User: My target is a DUF35 domain-containing protein from Nocardioides marmoriginsengisoli, and I have a 63-residue minibinder. How does it sit?

Target: MMTTTDREPLNPEQLVLHDDGAALLGSRCPQCGLSYFPRRWECAVDQTPVEDIELSRTGVLRVATYVSVPSYGKNVLDAEGYGVGEVDLPEGVRVQSVLGGEPTSWVPGTPMRLTVHPVDELEDGRLLVTHQFAPKQG

Starting design: SVLSKDLWRLLRRIMPPGEEMTAIVNQYDEDGNFVTLTVVKDKDGIAVVYDEDGEPVEERRLN

Computed backbone of the complex, before any changes:
Amino acid sequence: MMTTTDREPLNPEQLVLHDDGAALLGSRCPQCGLSYFPRRWECAVDQTPVEDIELSRTGVLRVATYVSVPSYGKNVLDAEGYGVGEVDLPEGVRVQSVLGGEPTSWVPGTPMRLTVHPVDELEDGRLLVTHQFAPKQG
Amino acid sequence: SVLSKDLWRLLRRIMPPGEEMTAIVNQYDEDGNFVTLTVVKDKDGIAVVYDEDGEPVEERRLN
């Protein structure tokens, strides 16, 4: 019998997995058209109850850095560091995310795509994942 | 400032007080050159930006 590895969102209120990829879960005001991430109950401007939406899976990198946390004699530029940035989505939403891909591609204006990053493994072998943005392949 | 307002806001969010941390920033300067800057925050919350030659080019309180 063959088994497939399944993935589970760490935050199912913020990330949904489909067969064709992942999407972030946001809100949209039906009155003024503003969108939000994370989701909220009401529009921040006019208090209209918002609609649940799936946000665009592509965006543009606004800012990014590679950060390293020194610990017990470790080199600052070692593999212990990670990329983090903010991505502007077409809905006008800015999302903070860990970054994938090569650090030299993490410059403002880089086209980005949504993917997932494993952060843990469950006892049954499924992977817990969180959202990640990585440069779109050209 | 050599770094954008949005980048400083991100750094403030991800670099907690009371701990020394380092961040690397890759960007294109006004002349179109790819440059790498290093931000070092001390445990008192003072952040210094260094250019590729190791010269400090900006200092501010981050937290």
């Amino acid at each position: 019998m063959m088994t497939t590895t399944d993935r589970e969102p760490l935050n199912p209120e913020q990330l949904v997995l489909h067969d064709d990829g992942a999407a972030l879960l946001g809100s949209r005001c039906p009155q003024c058209g503003l969108s939000y991430f994370p989701r909220r109950w009401e529009c921040a401007v006019d208090q209209t109850p918002v609609e649940d939406i799936e946000l665009s899976r592509t965006g543009v990198l606004r800012v990014a850095t590679y950060v390293s946390v020194p610990s017990y004699g470790k080199n600052v530029l070692d593999a212990e560091g990670y990329g983090v940035g903010e991505v502007d989505l077409p809905e006008g939403v800015r999302v903070q995310s860990v970054l994938g891909g090569e650090p030299t591609s993490w410059v403002p204006g880089t086209p980005m795509r949504l993917t997932v990053h494993p952060v843990d493994e469950l006892e049954d072998g499924r992977l817990l994942v969180t959202h990640q943005f990585a440069p779109k392949q050209g | 400032s050599v770094l954008s307002k949005d980048l400083w806001r991100l750094l403030r969010r991800i670099m907690p007080p009371g701990e020394e941390m380092t961040a690397i920033v890759n960007q294109y300067d006004e002349d179109g050159n790819f440059v790498t800057l290093t931000v070092v925050k001390d445990k008192d919350g003072i952040a210094v930006v260094y250019d590729e030659d190791g010269e400090p080019v900006e200092e501010r309180r981050l937290n």

Model: All structures and binding effects here are computed, not measured. The binder's first strand pairs backbone to backbone with a target strand, Thr22 with the target's Ser68 and Ile24 with its Tyr66. The binder's first helix lays Leu7, Leu10, Leu11 and Ile14 over the target's Val63, Thr65 and Val67. From that helix, Asp6 forms salt bridges to the target's Arg62 and Arg94, and Arg13 forms one to its Glu86.

User: What does I14V do?

Model: Predicted affinity increases. This helix position trades contact with the target's Val67 for Val84, and the binder's Leu10 gains contact with the target's Ala64. The smaller, still hydrophobic side chain may let the helix settle better. This candidate becomes the working design.

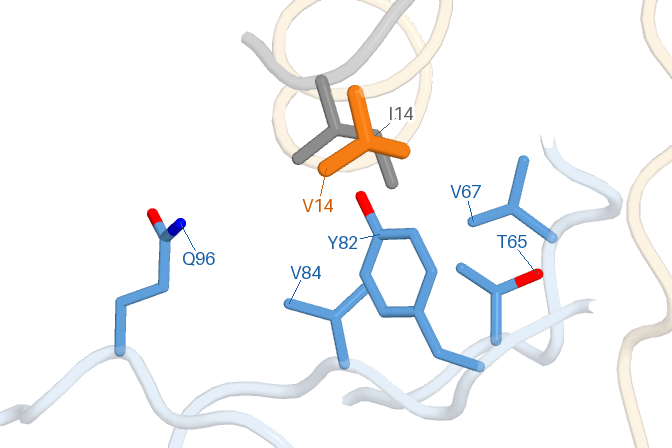
I14V near the target's Val67 and Val84, with the old side chain gray, the new one orange and target residues blue. The close-ups each come from a single predicted structure, whose polar contacts are dashed; only those that persist from model to model count as bonds in the text.

User: And L7Y+R9Q+E19W+T22L?

Model: Predicted affinity decreases sharply. Leu7 had rested on the target's Val63, Arg9 paired with its Glu86, Thr22 bonded to its Ser68, and loop residue Glu19 grazed its Pro70. The candidate cannot be placed reliably, so no swap can be singled out.

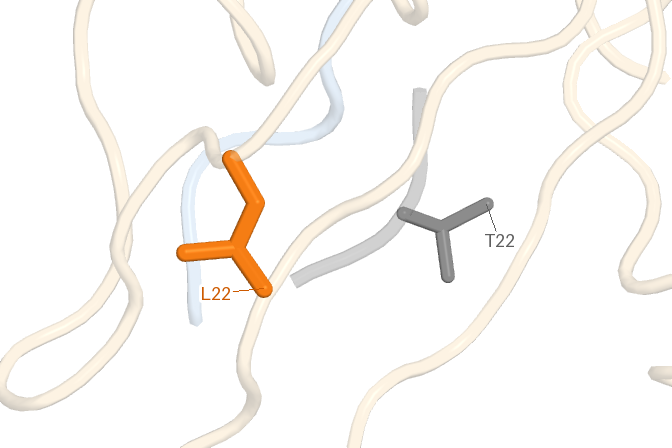
T22L laid onto the earlier pose, with no target residue close enough to draw.

User: How about D6Y+L7F+R9E+V14A?

Model: These helix swaps are predicted to diminish binding greatly, and the placement is again uncertain. Tyrosine cannot keep Asp6's salt bridge to the target's Arg94, Glu9 could repel its Glu86, and alanine offers its Val84 less surface. Phe7 also adds bulk by the target's Val63. Any of these might contribute.

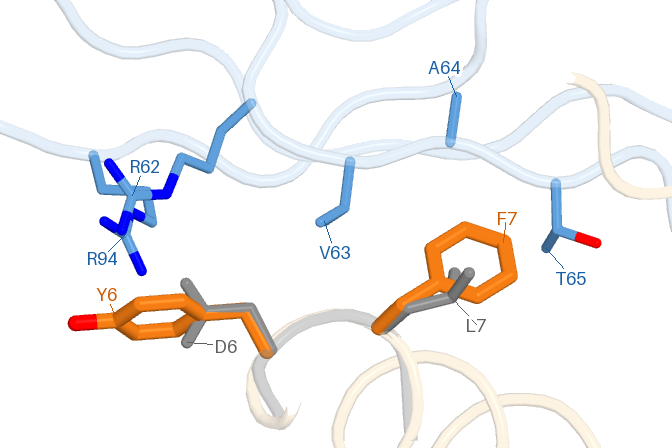
D6Y and L7F laid onto the earlier pose, near the target's Arg62, Val63 and Arg94.

User: What happens with R13K+A23Y+I24F+N26I?

Model: There is a large decrease in predicted affinity, and the binder shifts. Phe24 pairs with the target's Ser68 instead of Tyr66, and Ile26 takes over position 24's bond to the target's Thr65, suggesting the strand slips by two residues. Tyr23 meets the target's Val67, while Lys13 lacks arginine's bonds to its Glu86 and Gln96.

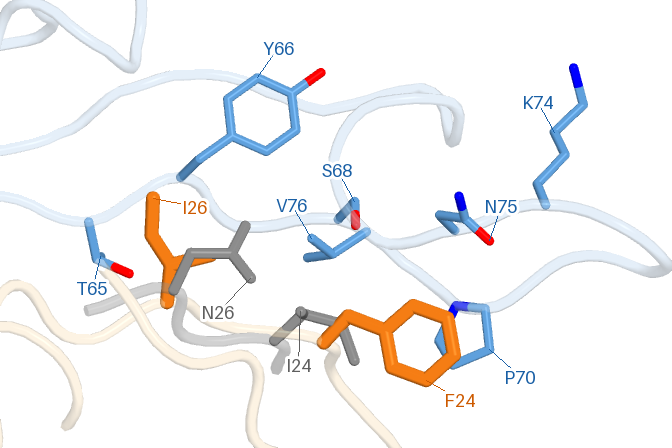
I24F and N26I near the target's Thr65, Tyr66 and Ser68, with the old binder laid onto the new pose.

User: What about A47V alone?

Model: It is predicted to diminish binding. Neither side chain, on the binder's third strand, holds any lasting contact with the target, so the interface doesn't explain this result.

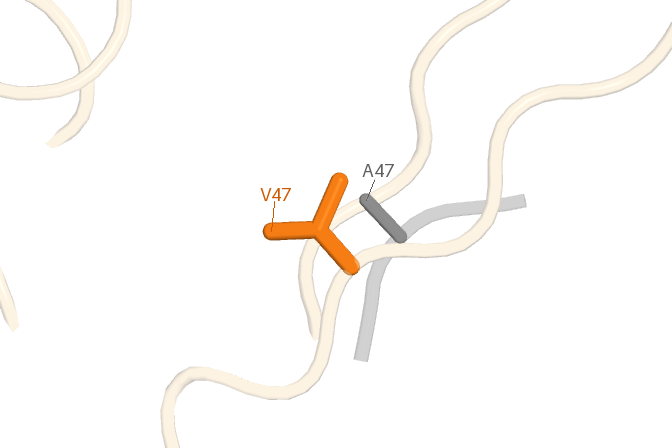
A47V, with no target residue close enough to draw.

User: Does Q27D change anything?

Model: Predicted affinity stays about the same. On the first strand, Gln27 only brushed the target's Val107. Asp27 meets its Pro108, but the binder's Phe34 loses Val107, perhaps an even trade. The swap is not kept at this point.

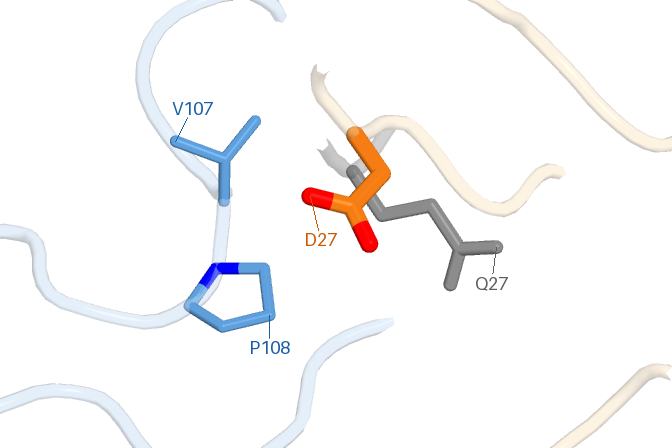
Q27D beside the target's Val107 and Pro108.

User: How does R13S+M21K+A23M+N26F fare?

Model: Predicted affinity decreases steeply. Ser13 hardly reaches the target's Gln96, Lys21 has no stable partner, and Met23 meets its Val67. Phe26 exchanges asparagine's bond to the target's Pro103 backbone for contacts with Thr65, Tyr66 and Trp106. The binder shifts, losing hydrophobic helix contacts. Both shifted candidates enlarge position 23 and make 26 hydrophobic, which may disturb the strand's alignment.

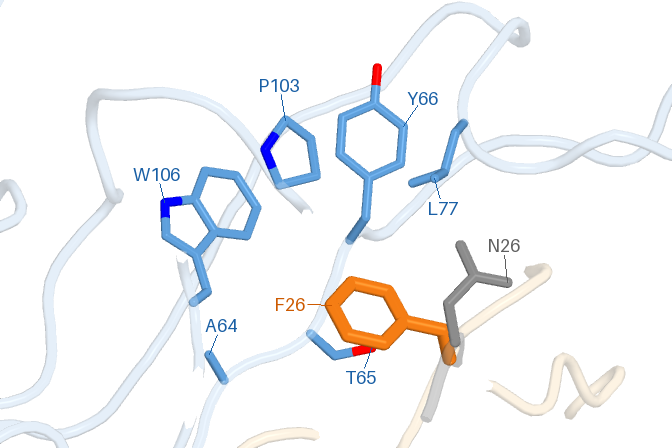
N26F near the target's Thr65, Tyr66 and Trp106, with the old binder laid onto the new pose.

User: And R13H by itself?

Model: Predicted affinity is essentially unchanged. Histidine gives up the salt bridge to the target's Glu86 but still hydrogen-bonds to its Gln96, so that bridge seems dispensable. The working design remains the I14V version.

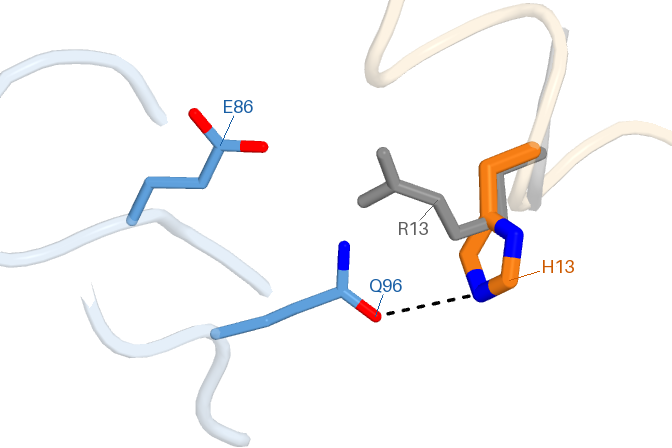
R13H beside the target's Glu86 and Gln96.

User: What comes of L7A+R13H+Q27D+F34P?

Model: The combination is predicted to boost binding and becomes the working design. Ala7 largely withdraws from the target's Val63, while Asp27 now touches it and forms a salt bridge to the target's Arg62, which also gains a hydrogen bond from the binder's Ser4. His13 holds the target's Gln96, and Pro34, on the second strand, keeps its Val107. Some contacts go, including Asn26's bond to the target's Pro103.

R13H and Q27D were each neutral alone, so the gain seems to need the other swaps or the combination. Perhaps shrinking positions 7 and 34 lets the strand approach the target's Arg62.

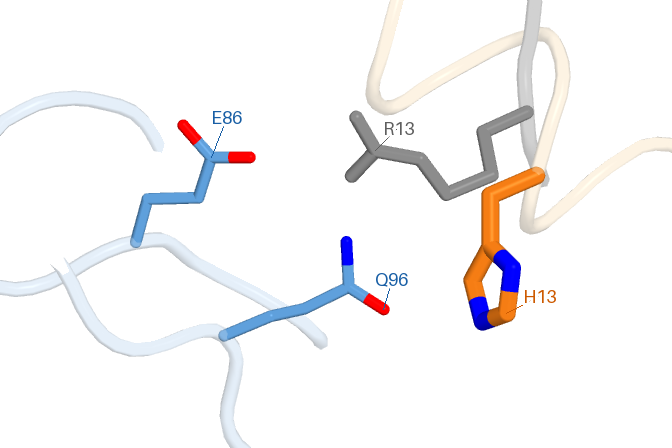
R13H in this candidate, beside the target's Glu86 and Gln96.

User: From there, what does E19F do?

Model: It leaves predicted affinity about level. Glu19 leaned on the target's Val69, whereas phenylalanine finds no consistent contact. This loop position appears to contribute little, and Glu19 stays.

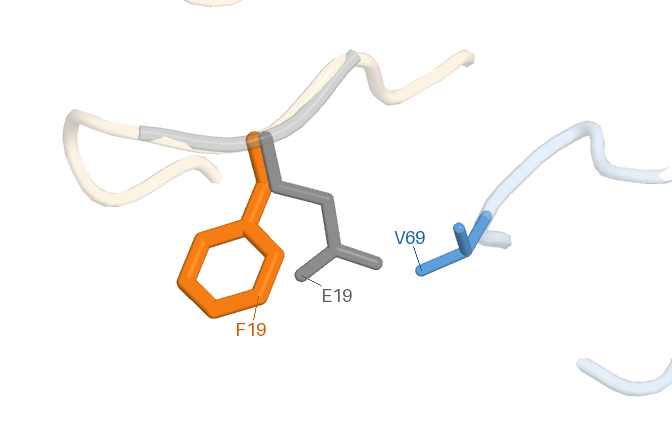
E19F near the target's Val69.

User: And R9Q+E19Q+I24V+V25I?

Model: Predicted affinity hardly moves, so these are not kept. Gln9 loses both the attraction to the target's Glu86 and the like charge near its Arg94, which may cancel. Gln19 only skims the target's Val69. Val24 retains the pairing with the target's Tyr66 and contact with Leu77 but loses Val76, while Ile25 adds its Val63 alongside Thr65. Valine and isoleucine both suit strands, which may explain the tolerance.

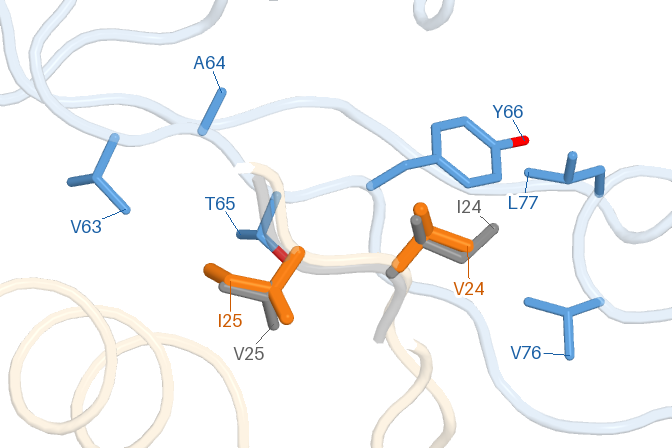
I24V and V25I near the target's Val63, Thr65, Tyr66 and Leu77.

User: What about L10R+E20W+T22V+D27N?

Model: They are predicted to diminish binding severely, and no dependable placement emerges. Leu10 had nestled among the target's Val63, Thr65, Val84, Gly85 and Gln96, a probably poor site for a long, charged arginine. But Asn27 also lacks the charge for the target's Arg62, and the other swaps alter residues near its Val69 and Val76, so the cause is unresolved.

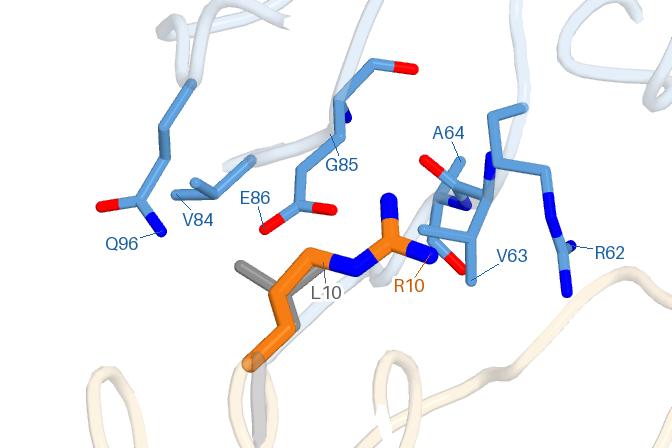
L10R laid onto the earlier pose, among the target's Val63, Val84, Gly85 and Gln96.

User: How does D27E compare?

Model: Predicted affinity is much the same. The longer acid loses the target's Arg62 and Val63, while the binder's Asp6 picks up Val63 and Ile24 gains the target's Thr65 and Pro103. These may compensate, so Asp27's salt bridge looks optional. Asp27 stays.

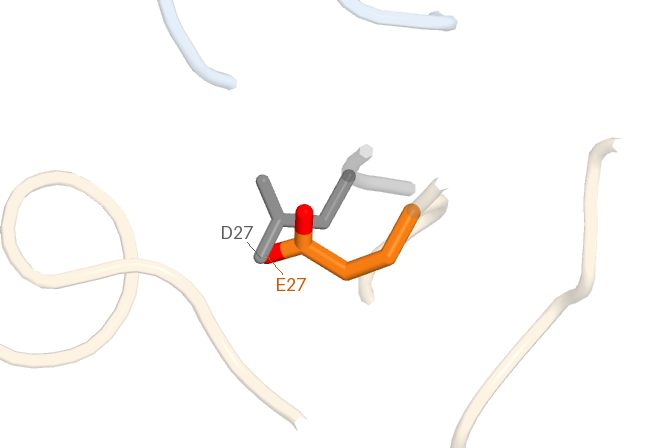
D27E with the old binder laid onto the new pose and no target residue close enough to draw.

User: And R9H+L10T+A23E+N26D?

Model: Predicted affinity decreases markedly, with the binding geometry left uncertain. Thr10 is smaller and more polar than leucine, and His9 replaces the partner of the target's Glu86. Glu23 would bring charge to the target's Val67, and Asp26 lacks the amide that probably donates a hydrogen bond to its Trp106 backbone. Several losses may add up.

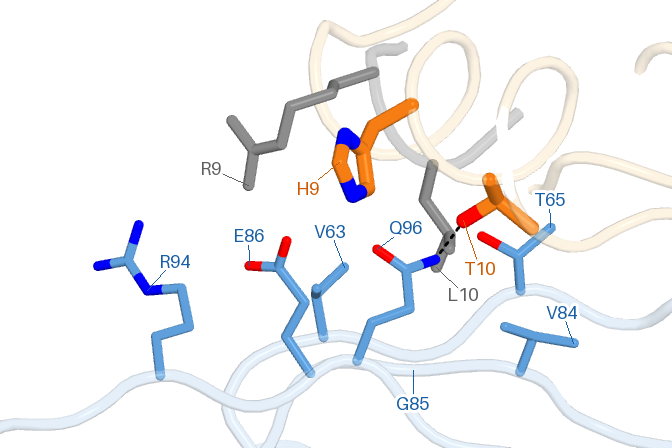
L10T and R9H near the target's Val63, Val84, Glu86 and Arg94.

User: What does L10S+E19F+I24M+D27Y give?

Model: It gives a large decrease in predicted affinity, with the binder sitting differently. Ser10 retains only a backbone hydrogen bond to the target's Gln96, and Met24 and Tyr27 lose their positions' contacts. Phe19 reaches the target's Val69 and Tyr82, but that cannot offset the changes, which plausibly loosen both helix and strand.

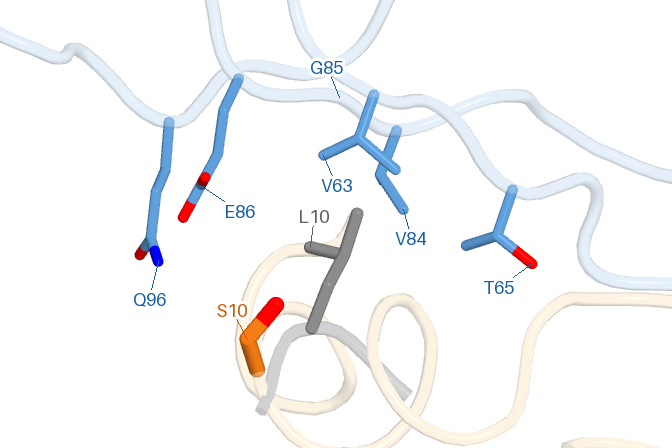
L10S near the target's Val63, Thr65, Val84 and Gln96.

User: And R9Q+L10M+E19A+D27Y?

Model: This set is predicted to diminish binding strongly. Met10 keeps the target's Val63, Val84 and Gly85 and adds Glu86, but loses Thr65 and Gln96. Tyr27 touches the target's Val63 without the Arg62 salt bridge, and Gln9 and Ala19 lose their partners. Since R9Q and other swaps at 19 were tolerated before, L10M or D27Y is the likelier cause.

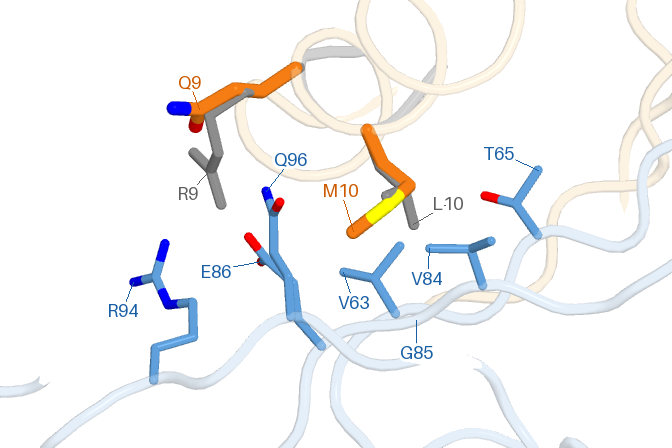
L10M and R9Q near the target's Val63, Val84, Glu86 and Gln96.

User: Which design is best overall?

Model: The one carrying L7A+R13H+I14V+Q27D+F34P. Its predicted affinity increases greatly over the start, and its interface is modelled with confidence.

Final design: SVLSKDAWRLLRHVMPPGEEMTAIVNDYDEDGNPVTLTVVKDKDGIAVVYDEDGEPVEERRLN

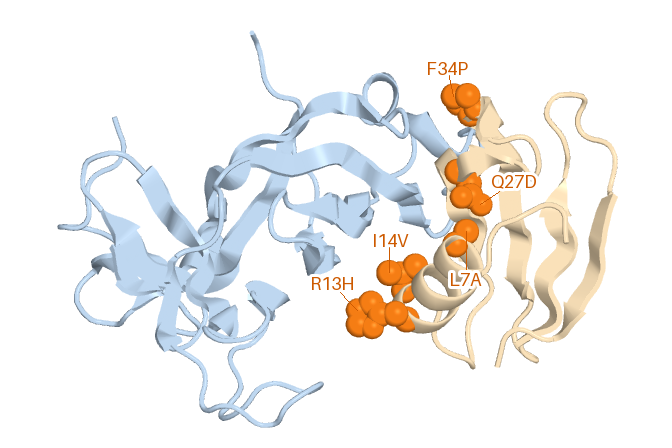
The final complex, with the target pale blue, the binder pale orange and side chains that differ from the start as orange spheres.

User: So what does this target want from a binder?

Model: The predictions favor a strand whose positions 22, 24 and 26 pair with the target's Ser68, Tyr66 and Ala64. They favor small Ala23, valine or isoleucine at 24 and 25, and Asn26 bonding to the target's Trp106 backbone.

On the helix, they favor Leu10 in the patch around the target's Val63 and Val84, with valine rather than isoleucine at 14. Every candidate replacing Leu10 fared far worse, though always with other swaps. Around that core, the best design has Asp6 facing the target's Arg62 and Arg94, a hydrogen-bonding side chain at 13 for its Gln96, and compact residues at 7 and 34. Positions 9 and 19 allow some variation, as does the choice of acid at 27.

The predictions disfavor valine at 47 and, more tentatively because the swaps came in groups, aromatics at 7 or 27, larger residues at 23 and hydrophobic ones at 26.